Biochemist: The target is a putative thioesterase domain-containing protein from a Poribacteria bacterium. Where does our 89-residue minibinder sit on it?

Target sequence: MTVEHVIGFCFQGMLDYIQQFIDQEIPIARKMGIKVNSYLPTRIALDIPLQANRNHLHTAFGGSIYSGLVLTGCCLLIGNLRANDLAGDVVIQRGEVEYYKPINDDFEVVCALVDMAQISSFLDRFARKGKAEIMLNSTIRVRNELLAEFTGKYVVLANH

Starting binder: MKFTVEIVVETPDGLDAFRTTVDDPRRDPDTGDYIVDLTVTIDFDGKEYTVAAPVRVAKPLKMGFTFVLLTDVATGEEALSALVIAEKQ

Modelled complex:
Amino acid sequence: MTVEHVIGFCFQGMLDYIQQFIDQEIPIARKMGIKVNSYLPTRIALDIPLQANRNHLHTAFGGSIYSGLVLTGCCLLIGNLRANDLAGDVVIQRGEVEYYKPINDDFEVVCALVDMAQISSFLDRFARKGKAEIMLNSTIRVRNELLAEFTGKYVVLANH
Amino acid sequence: MKFTVEIVVETPDGLDAFRTTVDDPRRDPDTGDYIVDLTVTIDFDGKEYTVAAPVRVAKPLKMGFTFVLLTDVATGEEALSALVIAEKQ
């Protein structure tokens, strides 16, 4: 079995797809300046600039933090749906955030899967039944310090 | 039927990937799922590692993945984790 070493970013096509989805379908996220930094089926990172999302104290606005946390999990699911040629509307049903410390710099939101079997089961249920739910966790770190943490219940429904 | 298989390893500089193709993977007789068997050696950071994993791709899906621990060929020790992704072409 011959193995090719691929140098460079191997998921650029999916990264571009997700960025285009944000820019075209979520106008407030475009105004927030949200950029997809990296994507894998198991992990996505979004970069959010402080400047467009600052509050009166010159830290990140809590609403922007929450929106970024919610959106990051949504984008992970959008990528996984696209990878499987599945069409569905991703919505959040429930979200819980903990704000540990003020965010006073540009920040990155990461959604990473803890249990790989859950995403496969979620996709299989959606493909078979047209509806599925999944719990996702997202975090914000700046210089490796945990500043916010989020748990969300997402639902995907078949289009139409 | 062909599957693209990617082995993704995290480095200090980002992500490295190793790619191969698996033809005609076996089927789980109970579910009809594809079982994409991978056994390869990769050269990463001057060392050789064995990557051995089956990757399940559920019947209605195009993609499956699993985490594996890579085995250093010289020492026999599990030293790296990798994400193995199989996708129907």
């Amino acid at each position: 079995m011959t193995v090719e070493h691929v140098i460079g970013f191997c998921f650029q096509g999916m990264l571009d797809y997700i960025q285009q989805f944000i820019d075209q379908e979520i106008p407030i996220a475009r105004k927030m300046g949200i950029k997809v930094n990296s994507y894998l089926p198991t992990r996505i990172a979004l970069d959010i600039p402080l400047q467009a999302n600052r509050n009166h104290l010159h830290t990140a606005f809590g609403g922007s933090i929450y929106s970024g946390l919610v959106l990051t999990g949504c984008c992970l699911l959008i990528g996984n749906l696209r990878a499987n040629d599945l069409a569905g509307d991703v919505v959040i049903q429930r979200g819980e955030v903990e704000y540990y410390k003020p965010i006073n710099d540009d920040f990155e939101v990461v959604c990473a899967l803890v249990d790989m079997a859950q995403i496969s089961s979620f996709l299989d249920r959606f493909a078979r039944k047209g509806k599925a739910e999944i719990m996702l966790n997202s975090t914000i770190r700046v210089r490796n310090e945990l500043l916010a943490e989020f748990t969300g219940k997402y639902v995907v429904l078949a289009n139409h | 039927m062909k599957f693209t298989v990617e082995i993704v390893v995290e480095t200090p500089d980002g992500l490295d990937a190793f790619r191969t193709t698996v033809d005609d993977p076996r089927r789980d007789p109970d579910t009809g799922d594809y079982i994409v068997d991978l056994t390869v050696t990769i050269d990463f950071d001057g060392k050789e590692y064995t990557v051995a994993a089956p990757v399940r791709v559920a019947k209605p899906l195009k993609m499956g993945f699993t985490f594996v621990l890579l085995t250093d060929v010289a020492t026999g020790e599990e030293a790296l984790s990798a994400l193995v992704i199989a996708e129907k072409q």

Structural biologist: The binder's second strand pairs with the target's extended N-terminus at Glu4 and Val6. The site continues over target Phe9 and Phe11, the stretch from Leu40 to Arg43, and two helices, one carrying Asn84 and the other Met116 through Arg128. All structures and binding effects described here are computed, not measured.

Biochemist: Taking that binder as the template, what does Phe18→Trp/Met63→Gln/Glu87→Arg do?

Structural biologist: Phe18 lies against target Val3 and His5. Met63 contacts target Pro41 and Ala83, and Glu87 grazes that alanine. The mutant is predicted to bind more tightly and becomes the template. Trp18 also covers target Glu4, while Gln63 keeps only a backbone hydrogen bond to target Asn84. Arg87 hydrogen-bonds to the target's Ala83 backbone and pairs with its Asp85, and binder Glu10 gains target Leu40 and Arg43. The broader ring and complementary charges may both help, but their effects aren't separated.

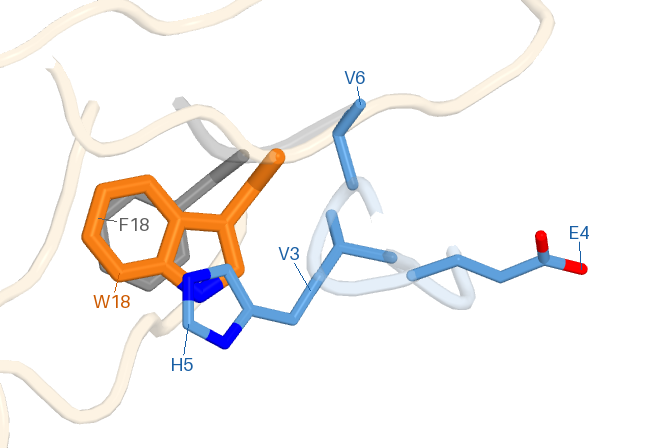
Phe18→Trp beside target Val3, Glu4, His5 and Val6, with the old side chain gray, the new one orange and target residues blue. Each close-up shows one of several predicted models, with close polar atoms joined by dashes; the text follows the consensus of the predictions, so the two can differ.

Biochemist: What about Asp16→Val/Thr41→Gly/Lys62→Leu?

Structural biologist: Asp16 hydrogen-bonds to target His5, Thr41 brushes target Val3, and Lys62 contacts target Asn84 and forms a salt bridge with Asp85. The combination is predicted to be strongly deleterious. No reliable pose emerges, perhaps because two polar interactions go just as glycine loosens a strand.

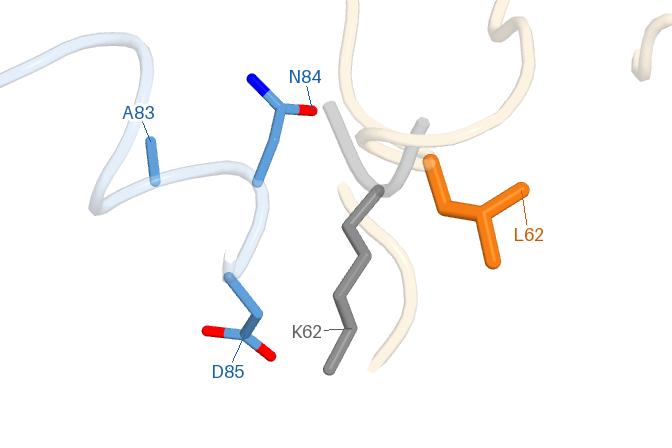
Lys62→Leu, overlaid on the template's pose, near target Ala83, Asn84 and Asp85.

Biochemist: And Pro60→Thr alone?

Structural biologist: This loop proline rests on target Ala127 and Arg128. Replacing it is predicted to be beneficial, so Thr60 joins the template. It stays against Arg128 and hydrogen-bonds to target Asp124. A hydroxyl probably suits this charged helix face, offering a donor that proline lacks.

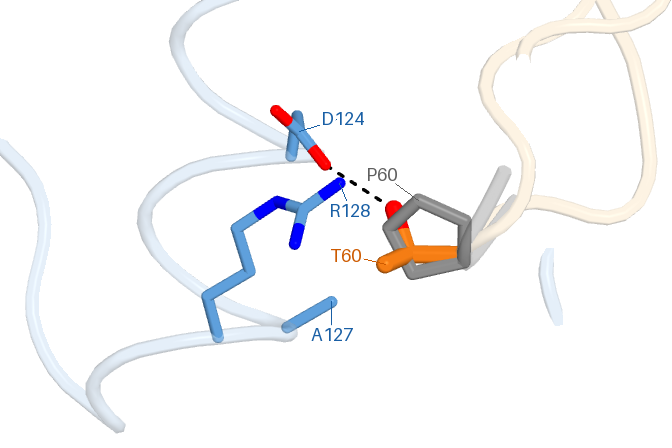
Pro60→Thr with target Asp124, Ala127 and Arg128.

Biochemist: What happens with Ala58→Pro, in the same loop?

Structural biologist: Ala58 only just reaches target Asp124. The mutant is predicted to bind more weakly. Pro58 skims target Ser120 instead, and binder Glu6 and Val8 lose target Phe9, although some other contacts form. Proline's constrained backbone may shift how the whole binder sits.

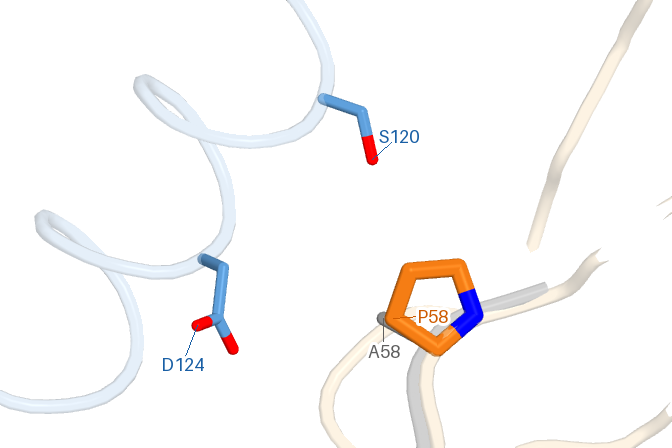
Ala58→Pro with target Ser120 and Asp124.

Biochemist: How does Trp18→Phe/Thr60→Ser/Arg87→Glu fare?

Structural biologist: Trp18 spans target Val3 to His5, and Thr60 engages target Asp124 and Arg128. Arg87 has no lasting contact in this template. The set is predicted to be neutral, and the template stays. Phe18 gives up Glu4, Ser60 retains the Asp124 bond, and Glu87 grazes target Ala83. New hydrogen bonds from binder Leu15 and Asp16 to the target backbone around Gly8 may offset the losses.

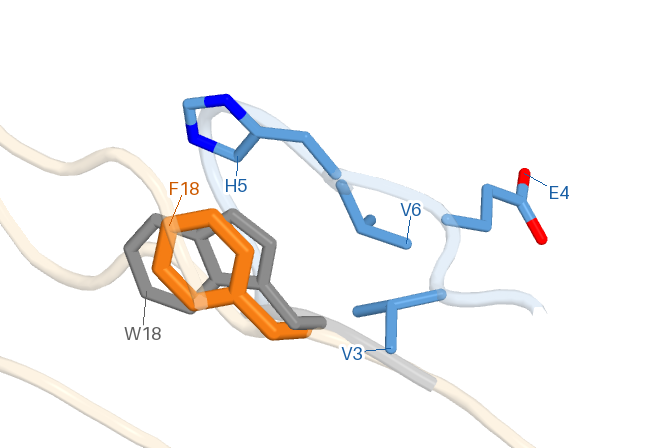
Trp18→Phe with target Val3, Glu4, His5 and Val6.

Biochemist: And Glu10→Arg/Val22→Phe/Thr60→Ile?

Structural biologist: Glu10 lies on target Leu40 and pairs with Arg43, Val22 touches target Met1, and Thr60 bonds to target Asp124. Much weaker binding is predicted, with no dependable placement of the binder. Arg10 could repel Arg43, Phe22 could crowd Met1, and Ile60 has no hydroxyl; any of these might be responsible.

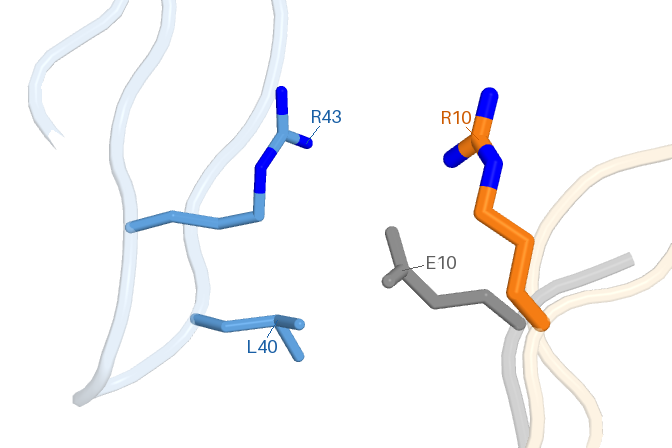
Glu10→Arg, overlaid on the template's pose, near target Leu40 and Arg43.

Biochemist: What does Phe65→Trp do?

Structural biologist: Phe65, on the fifth strand, sits among target Pro41, Thr42, Leu113, Met116 and Ile119. The mutation is predicted to be deleterious. Trp65 trades Pro41 for target Asp115, and binder Phe67 loses Met116. The larger ring seems to fit this mostly hydrophobic patch less well, disturbing its neighbours.

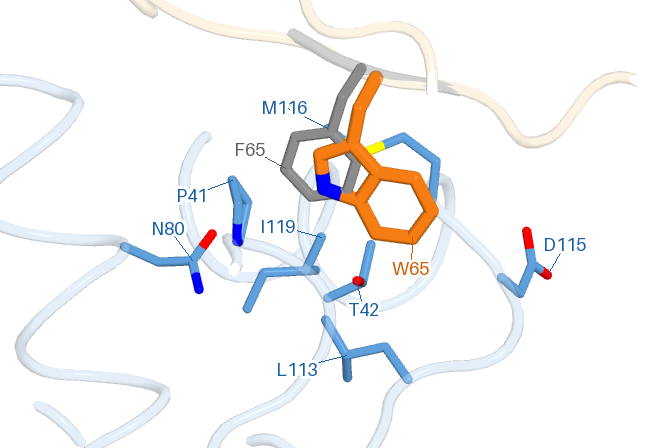
Phe65→Trp among target Pro41, Thr42, Leu113, Asp115, Met116 and Ile119.

Biochemist: What about Asp16→Glu/Ile35→Leu/Phe67→Val?

Structural biologist: Asp16 bonds to target His5, Ile35 makes no consistent target contact, and Phe67 touches target Thr42 and Met116. This mutant is predicted to bind more tightly, and all three mutations enter the template. Glu16 keeps the His5 bond, Val67 keeps Met116, and Leu35 remains uninvolved. Binder Ile85 moves from target Pro41 to Phe11. These contacts don't clearly explain the gain.

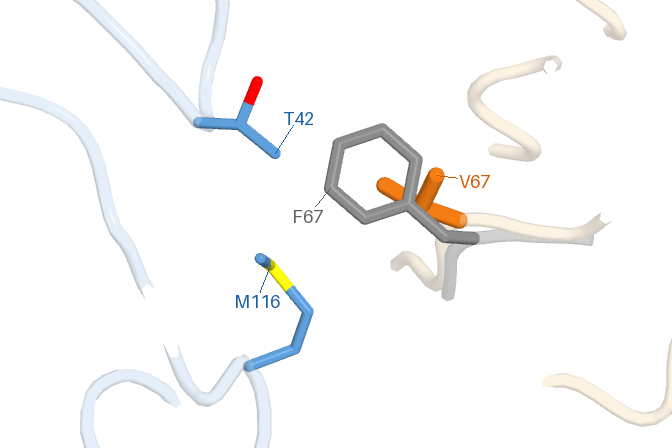
Phe67→Val with target Thr42 and Met116.

Biochemist: How about Arg19→Leu/Thr39→Tyr/Gln63→Leu?

Structural biologist: Arg19 pairs backbone to backbone with target Glu4 and leans on Val6. Thr39 brushes target Met1, and Gln63's backbone bonds to target Asn84. The trio is predicted to be strongly deleterious. All those contacts survive, but binder Val8, Glu10 and Leu15 lose their packing with target Phe9, Leu40 and Phe11, respectively. The local contacts leave the cause unclear.

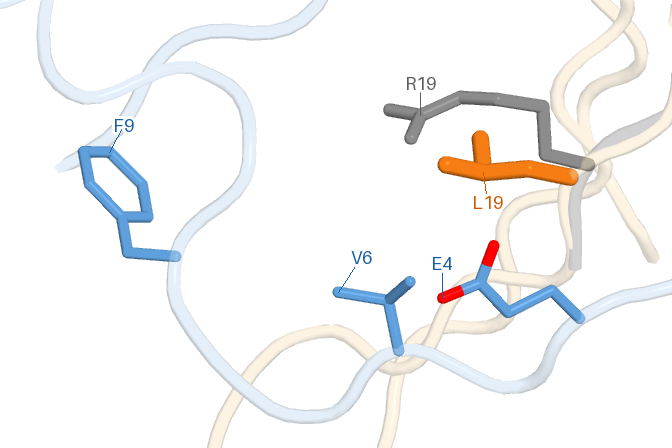
Arg19→Leu with target Glu4, Val6 and Phe9.

Biochemist: And Arg19→Pro by itself?

Structural biologist: Again, Arg19 bonds to target Glu4 and touches Val6. Binding is predicted to be far weaker. Pro19 still touches Val6, but the backbone bond disappears, and binder Thr41 now pairs with target Met1 and Val3. Proline has no amide hydrogen, so it probably interrupts the strand pairing and lets the target's N-terminus rearrange.

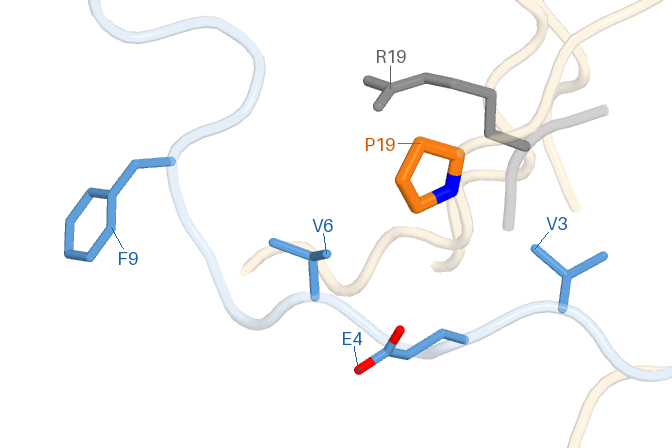
Arg19→Pro with target Val3, Glu4, Val6 and Phe9.

Biochemist: What comes of Glu16→Gln/Trp18→Tyr/Arg19→Lys?

Structural biologist: Together these second-strand residues cover target Val3 through Val6. The mutant is predicted to bind more weakly. Gln16 and Lys19 preserve their predecessors' contacts, but Tyr18 loses Val3, and the binder's first strand loses packing with target Phe9 and Leu40. Reduced hydrophobic burial is a plausible cause, though no single mutation can be blamed.

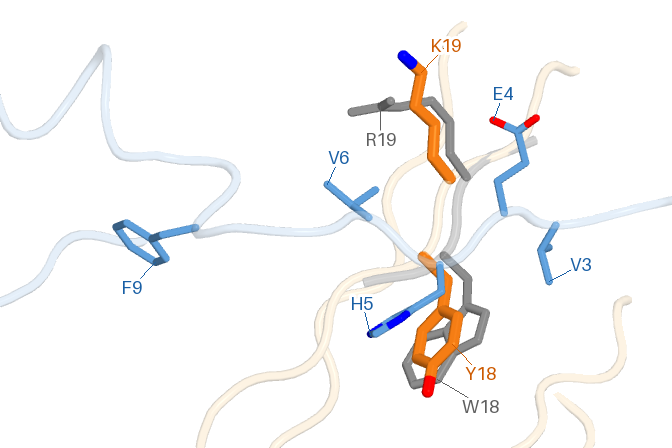
Arg19→Lys and Trp18→Tyr with target Val3, Glu4, His5, Val6 and Phe9.

Biochemist: And Ala17→Trp/Leu61→Met/Phe65→His?

Structural biologist: Ala17 pairs with the backbone of target Val6 and touches Phe9. Leu61 sits against target Asn84, Leu123 and Asp124, and Phe65 occupies its hydrophobic patch. The change is predicted to be severely deleterious, leaving no trustworthy pose. Tryptophan may crowd the paired strands, while histidine may be too polar for the patch.

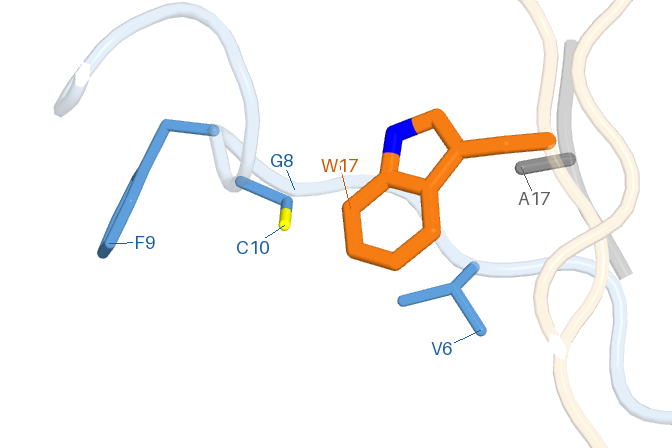
Ala17→Trp with target Val6, Gly8, Phe9 and Cys10.

Biochemist: What does Glu6→Lys/Val8→Glu/Leu61→Gln do?

Structural biologist: Binder Glu6 and Val8 both lie against target Phe9, and Leu61 reaches both target helices. This mutant is predicted to bind far more weakly, and its position is uncertain. Putting a charge beside Phe9 and an amide beside target Leu123 probably makes those surfaces costly to bury.

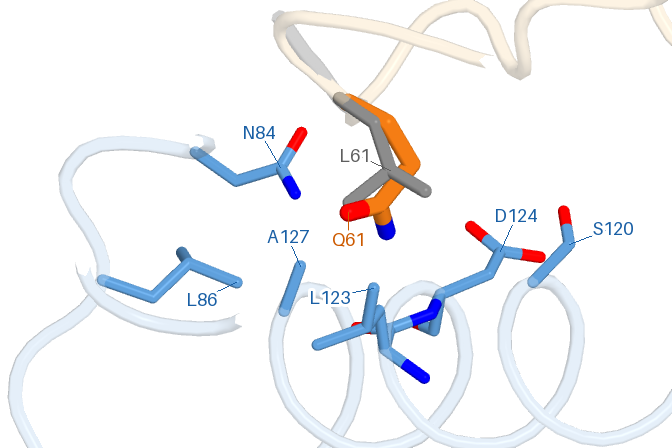
Leu61→Gln, overlaid on the template's pose, near target Asn84, Leu86, Leu123 and Asp124.

Biochemist: How does Glu6→Arg/Leu15→Phe/Ala17→Leu compare?

Structural biologist: All three original residues touch target Phe9. Leu15 also reaches target Phe11 and Leu40, and Ala17 bonds to target Val6. The set is predicted to be deleterious. Arg6 and Leu17 make only glancing contacts, the Val6 bond is gone, and Phe15 lies on target Gly8 and Phe9. The added bulk may pry the strands apart.

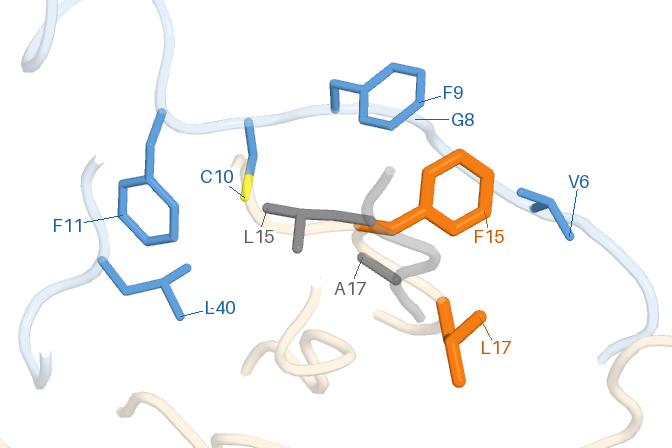
Leu15→Phe and Ala17→Leu with target Val6, Gly8, Phe9, Phe11 and Leu40.

Biochemist: What about Leu15→Phe/Arg19→Lys/Phe65→Gly?

Structural biologist: Leu15 contacts target Phe9, Phe11 and Leu40, Arg19 meets target Glu4 and Val6, and Phe65 covers the patch around target Leu113. Weaker binding is predicted. Phe15 loses Phe11, Lys19 keeps its partners, and Gly65 scarcely reaches target Asp115 and Met116. Removing the ring likely costs packing, perhaps partly offset by a new bond from binder Val67's backbone to Asp115.

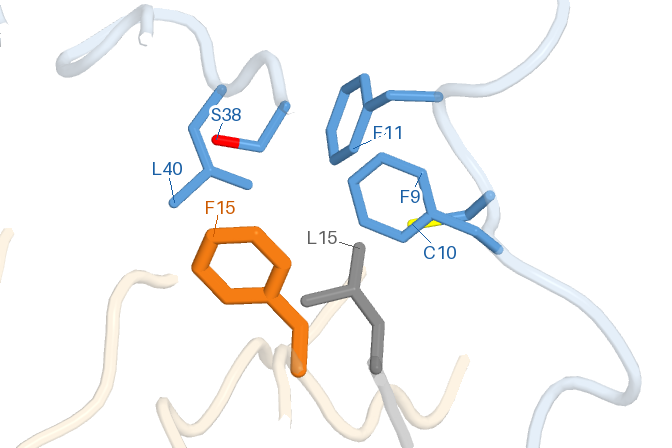
Leu15→Phe with target Phe9, Cys10, Phe11, Ser38 and Leu40.

Biochemist: Which design comes out best overall?

Structural biologist: The template carrying Asp16→Glu/Phe18→Trp/Ile35→Leu/Pro60→Thr/Met63→Gln/Phe67→Val/Glu87→Arg. It is predicted to bind far more tightly than the starting binder, with a confidently modelled interface.

Final binder: MKFTVEIVVETPDGLEAWRTTVDDPRRDPDTGDYLVDLTVTIDFDGKEYTVAAPVRVAKTLKQGFTVVLLTDVATGEEALSALVIARKQ

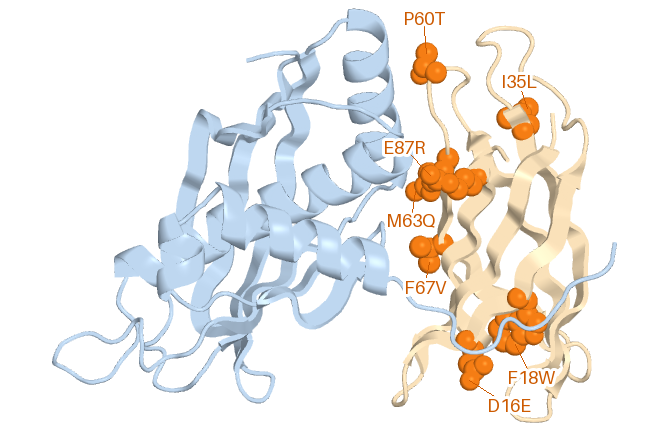
The whole final complex, with the target pale blue, the binder pale orange and side chains that differ from the start as orange spheres.

Biochemist: So what does this target want from a binder?

Structural biologist: The predictions favor a strand that pairs with the target's N-terminus through binder positions 17 and 19, with a small residue at 17 and arginine at 19. Alongside go a hydrogen-bonding side chain at 16 for target His5 and an aromatic at 18, where tryptophan is retained but not shown to be essential. Binder Val8 and Leu15 supply nonpolar cover around target Phe9, while Glu10 and Lys62 complement target Arg43 and Asp85. Against the helices, the predictions favor a hydroxyl at binder position 60, leucine at 61 and phenylalanine at 65.

The clearest things to avoid, each seen alone, are proline at 19 or 58 and tryptophan at 65. Bulk at 15 and 17, polar replacements at 8, 61 and 65, and a positive charge at 10 also look unfavorable, although that evidence comes only from combined mutations.